# A minibinder against a YafO family toxin from Pseudomonas

A glutamate stands out on one helix of this target, a Pseudomonas YafO family toxin from a type II toxin-antitoxin system. Set among largely nonpolar neighbours, it accepted hydrogen bonds from the backbone of the starting design, a 65-residue minibinder. Every structure and every statement about binding here comes from computation rather than measurement.

Target sequence: MTAVVLSRKLTIDLSTQFGAAAPYDFASEFQLWKNGGIGYGDTFGKNSLFARPPELVRLGMEKVHLETQADTARWNSMMDQGVTDPNAYTSNRVLVYSRLGDMQYQPFLLLQILDPGHAFMQDPSKVATLALFHEMERAAFAKRVIGDNWVVAGMP

Starting binder: MKKTILEKIKKIMKKNPIGFKLILKEIKGMSEDEAKDFIINLFREFYKEFEGLTVDEIYEIFKKA

That glutamate, target E135, met binder I18 and G19 at the start of helix 2. Nearby, target A128, T129, L132, F133 and M136 formed a surface for binder helices 2 and 3 and the loop beyond. Target P53, E55, L56 and L59 lay on one flank, and P124 and S125 at one end.

Each trial altered the template, meaning the best design so far. Substituted residues always belong to the binder, and the residues they touch to the target.

## Trial 1: F20→L/K21→E

In helix 2, F20 rested on target L132 and K21 on E55. With F20→L/K21→E, the binder's predicted hold loosened, and no reliable pose emerged. Leucine offers less surface than phenylalanine, and glutamate might repel E55, so either could have been responsible.

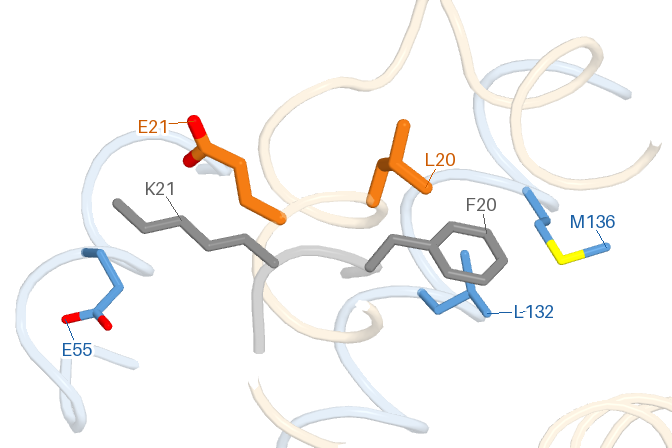
F20→L/K21→E near target E55, L132 and M136, with old side chains gray, new ones orange and target residues blue. In every panel, a dashed line is a polar contact in that particular model; the text goes by what most predictions agree on, which may be fewer bonds.

## Trial 2: I12→Y/P17→K/E26→Y

I12 grazed target M136, P17 grazed E135, and E26 lay against P124 and S125, hydrogen bonding to the serine. I12→Y/P17→K/E26→Y likely made a looser binder than the template. Its placement was uncertain. Losing the glutamate's hydrogen bond is one possible cause, and losing a proline suited to starting helix 2 is another.

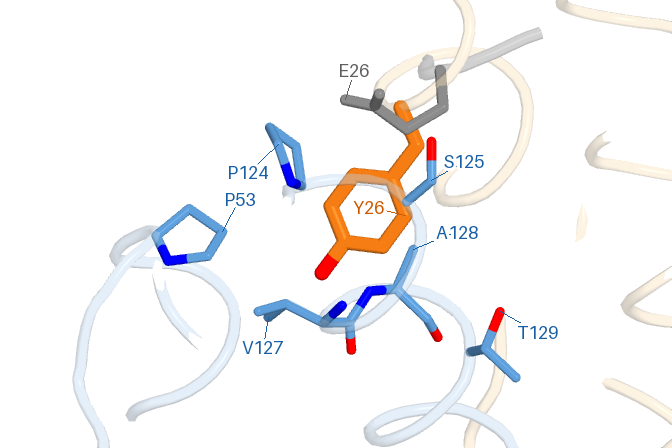
E26→Y overlaid on the earlier pose, near target P124, S125 and A128.

## Trial 3: E26→D/E49→Y

E26 reached target S125, while E49, in the loop after helix 3, leaned on M136. Taking on E26→D/E49→Y resulted in a predicted loss of binding, with no dependable pose. Aspartate keeps the charge but is one carbon shorter and may have fallen short of S125, though the tyrosine could also have been at fault.

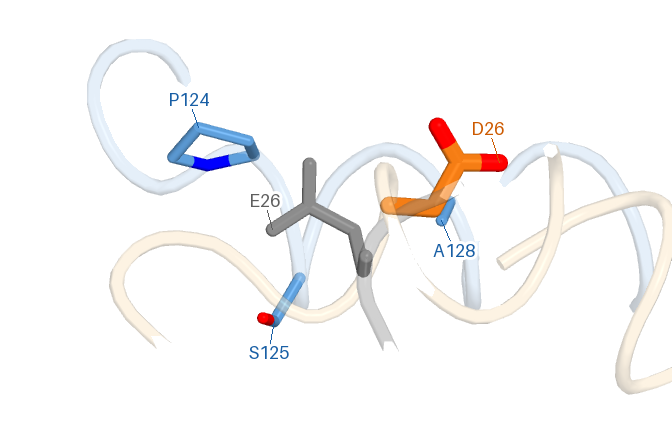
E26→D overlaid on the earlier pose, near target P124, S125 and A128.

## Trial 4: I12→Q/I18→L/L22→V

I12 brushed target M136, I18 touched R58, L59 and E135, and L22 nestled among P53, E55, L56 and A128. Introduced together, I12→Q/I18→L/L22→V were a computed setback for binding. The complex could not be modelled with confidence. Valine is shorter than leucine and less comfortable in a helix, so it may have underfilled that hollow, but its effect was not isolated.

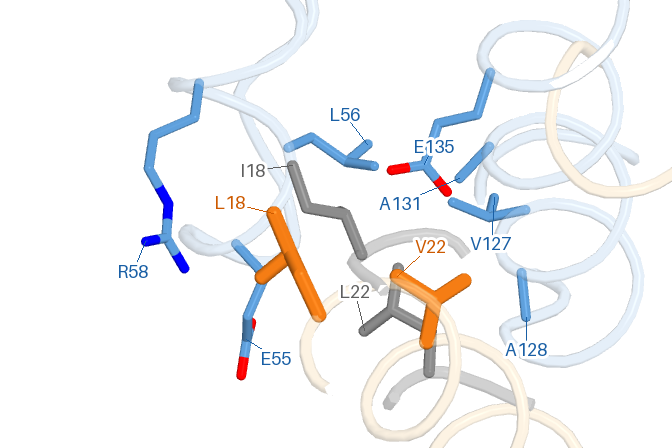
L22→V and I18→L overlaid on the earlier pose, near target E55, L56, R58, A128 and E135.

## Trial 5: K21→D/I23→T/N41→K

K21 lay against target E55, I23 covered A128 and L132, and N41 had no lasting contact. After K21→D/I23→T/N41→K, the binder was expected to hold on more loosely than the template. No clear pose was found. An acid beside E55 and a polar threonine on a greasy surface are both plausible costs.

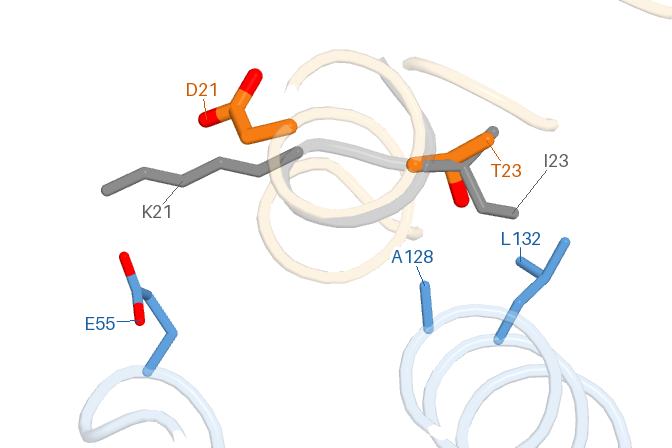
I23→T and K21→D overlaid on the earlier pose, near target E55, A128 and L132.

## Trial 6: K15→P

K15, in the loop before helix 2, made no steady contact with the target. Set against the template, the K15→P variant bound more weakly in the prediction, and its position was unresolved. Contacts do not explain this. Proline restricts the backbone, which may not have suited the loop as it then stood.

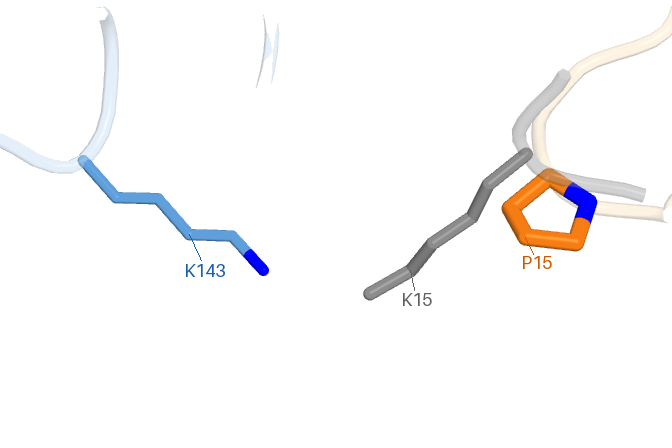
K15→P overlaid on the earlier pose, near target K143.

## Trial 7: N16→I/E45→P

Loop residue N16 touched target L132 and E135, while E45 formed a salt bridge with K9 and touched T129. With N16→I/E45→P, the modelled grip slackened, leaving no trustworthy pose. Proline cannot form that salt bridge and may have distorted helix 3, and isoleucine may have crowded the loop.

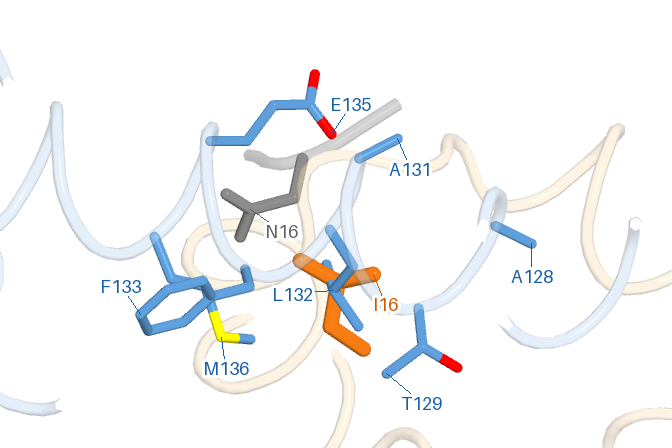
N16→I overlaid on the earlier pose, near target L132, E135 and M136.

## Trial 8: I5→P

I5 sat early in helix 1, with no regular target contact. I5→P likely made a tighter binder, and the variant became the template. The proline had no steady contact either, so the interface offers no explanation. Proline is often tolerated in a helix's first turn and might have adjusted the binder's own fold.

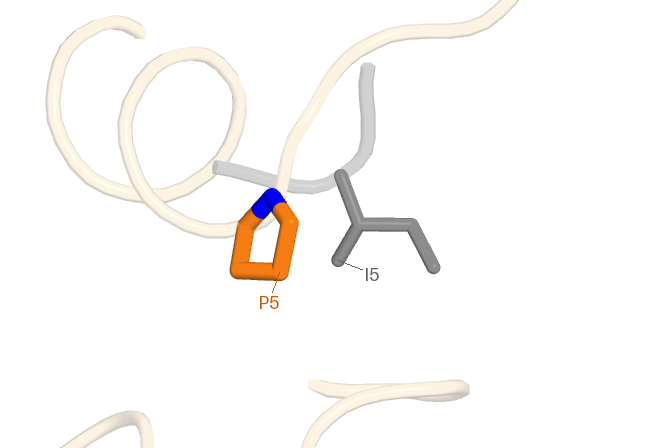
I5→P with the old binder overlaid on the new pose, and no target residue close enough to draw.

## Trial 9: K21→F/M30→L

K21 rested on target E55, and loop residue M30 skimmed S125. The result of K21→F/M30→L was a large predicted loss of binding, without a credible pose. Glutamate, aspartate and phenylalanine at position 21 had all appeared in weaker variants. This suggests that a positive charge suits E55, although each came with other substitutions.

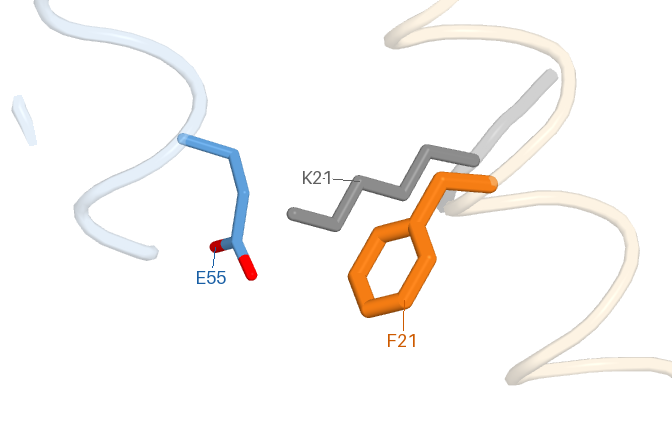
K21→F overlaid on the earlier pose, near target E55.

## Trial 10: N16→A/A65→V

In this template N16 touched target L132, E135 and M136, while the terminal A65 had no stable contact. N16→A/A65→V was a large improvement for predicted binding, and both were carried forward.

A16 kept E135 and M136 but not L132, and V65 remained off the interface. Binder K15 gained contact with M136, and F20 lost L132. A small side chain may have let the loop settle better, but this trial alone could not apportion the credit.

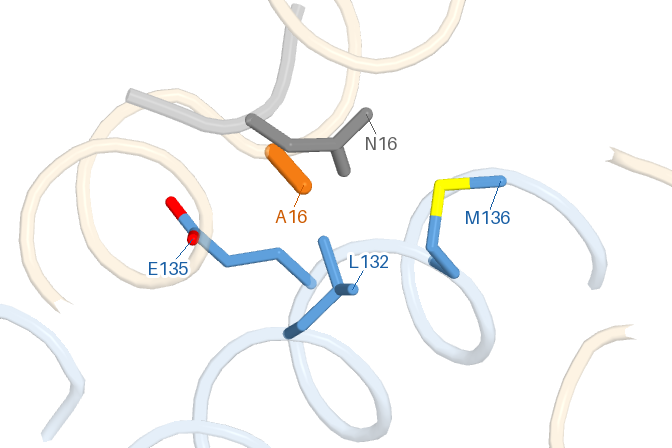
N16→A near target L132, E135 and M136.

## Trial 11: K15→P/N41→D/K63→L

K15 now lay against target M136 and A139, whereas N41 and K63 had no persistent contacts. After K15→P/N41→D/K63→L, the binder was predicted to hold on more tightly, and this became the template.

P15 only grazed E135 and A139, and D41 and L63 stayed off the interface. Binder F20 regained L132, while A16 lost M136. The same proline had been unfavorable in trial 6, so either its changed surroundings, including A16, accommodated it, or the accompanying substitutions outweighed its cost.

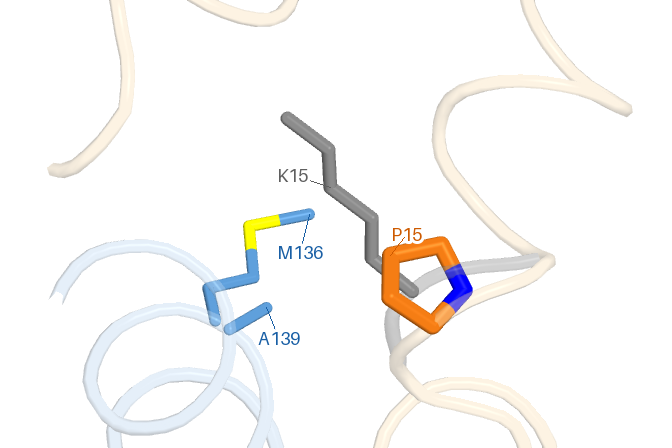
K15→P near target M136 and A139.

## Trial 12: F38→Y

F38, in helix 3, pressed against target S125. Compared with the template, the F38→Y variant bound far more weakly in the model.

Y38 kept that contact and added hydrogen bonds to the S125 backbone and to T129. Binder E49 gained a salt bridge with target R8, but F20 lost L132. Making room for the hydroxyl may have disturbed the nonpolar packing. New polar bonds need not pay their way, since they replace bonds to water.

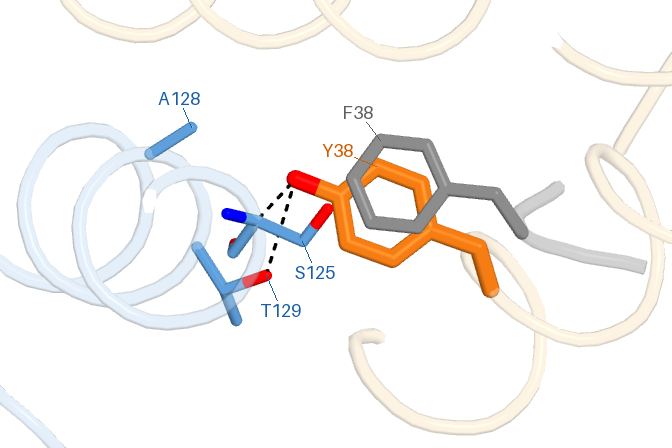
F38→Y near target S125, A128 and T129.

## Trial 13: A16→N

A16 touched target E135. With A16→N, which restored the original residue, the predicted hold loosened greatly.

The asparagine touched L132 and E135 and hydrogen bonded to the M136 backbone, and the pose shifted. The larger side chain probably pushed the binder out of a better fit. This single substitution supports alanine as a source of the gain in trial 10, and a preference for small size also fits the isoleucine result in trial 7.

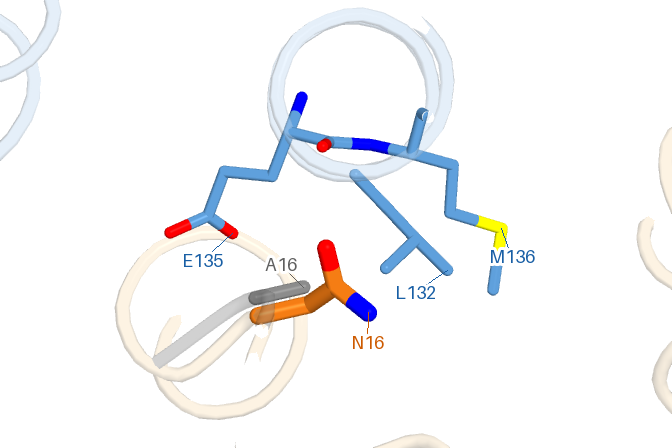
A16→N near target L132, E135 and M136.

## Trial 14: I12→R/I27→V

I12 made glancing contact with target M136, and I27 had no steady partner. I12→R/I27→V likely made a far looser binder, for which no convincing pose appeared. With so little target contact at stake, one inference is that these isoleucines supported the binder's own core.

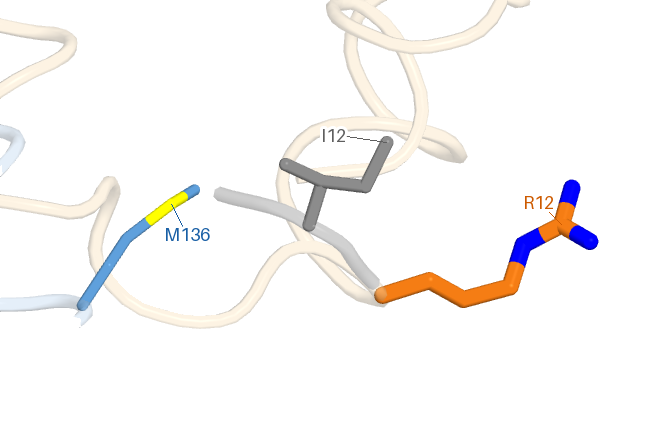
I12→R overlaid on the earlier pose, near target M136.

## Trial 15: I12→R/F38→Y

I12 lay at the edge of target M136, and F38 against S125. Taking on I12→R/F38→Y brought a steep computed loss of binding and an uncertain pose. The tyrosine had been costly alone, so the arginine's share is unknown. Still, tyrosine, glutamine and arginine at position 12 all occurred only in weaker variants, consistent with a need for an aliphatic residue.

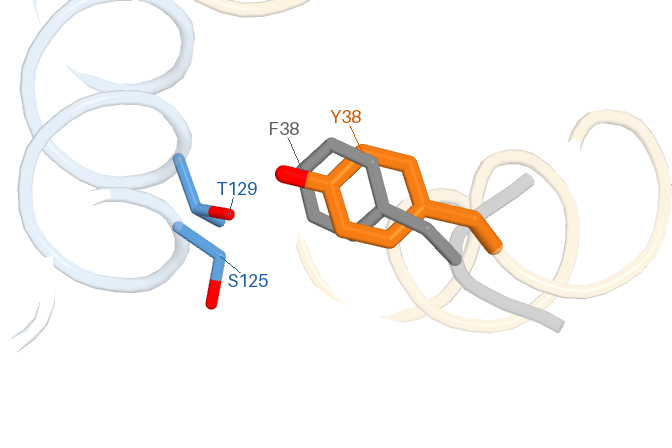
F38→Y near target S125 and T129.

## Trial 16: I23→F/E49→L

I23 sat on target A128, and E49 on M136. Introduced into the template, I23→F/E49→L was a major setback for predicted binding, with no well-defined pose. Phenylalanine may have been too bulky against A128. Leucine, like the earlier tyrosine, removed a charge from position 49 that may suit the interface rim.

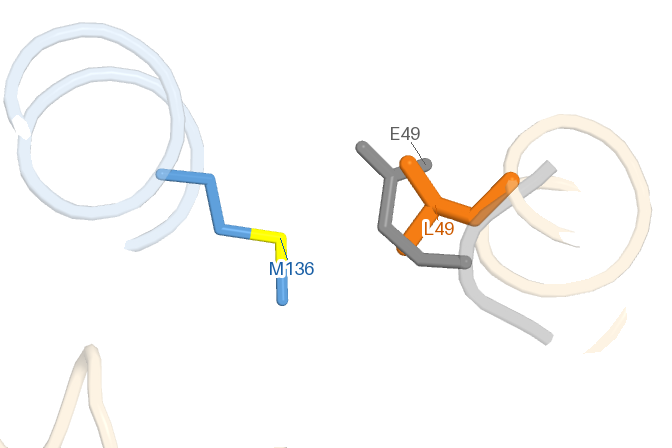
E49→L overlaid on the earlier pose, near target M136.

## The final design

The best design came from trial 11 and carried I5→P/K15→P/N16→A/N41→D/K63→L/A65→V. It was predicted to bind far better than the starting design, with a confidently modelled interface.

Final binder: MKKTPLEKIKKIMKPAPIGFKLILKEIKGMSEDEAKDFIIDLFREFYKEFEGLTVDEIYEIFLKV

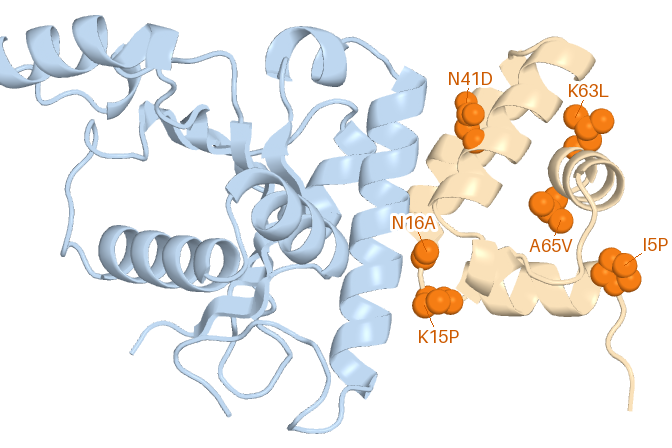
The final complex, with the target pale blue, the binder pale orange and side chains that differ from the start as orange spheres.

## What this target wants from a binder

The predictions favor a binder that presents the backbone of I18 and G19 to target E135, just after a small residue at position 16. Nonpolar side chains carried most of the modelled interface: I18 on target L59, F20 on L132 and M136, L22 between P53, L56 and A128, I23 on A128, F38 on S125, L42 on T129, and F46 on L132, F133 and M136.

Around that core, they favor binder K21 beside target E55, E26 reaching S125, and E49 against M136, with isoleucine kept at position 12. These preferences are tentative, because those positions changed only in combination with others. Binder G19, L42 and F46 were never varied.

The clearest things to avoid are tyrosine at binder position 38 and asparagine at 16, each of which added hydrogen bonding yet sharply weakened predicted binding. Acids facing target E55 and size changes at binder positions 22 and 23 also warrant caution. Overall, the predictions favor preserving a close nonpolar fit over adding polar contacts.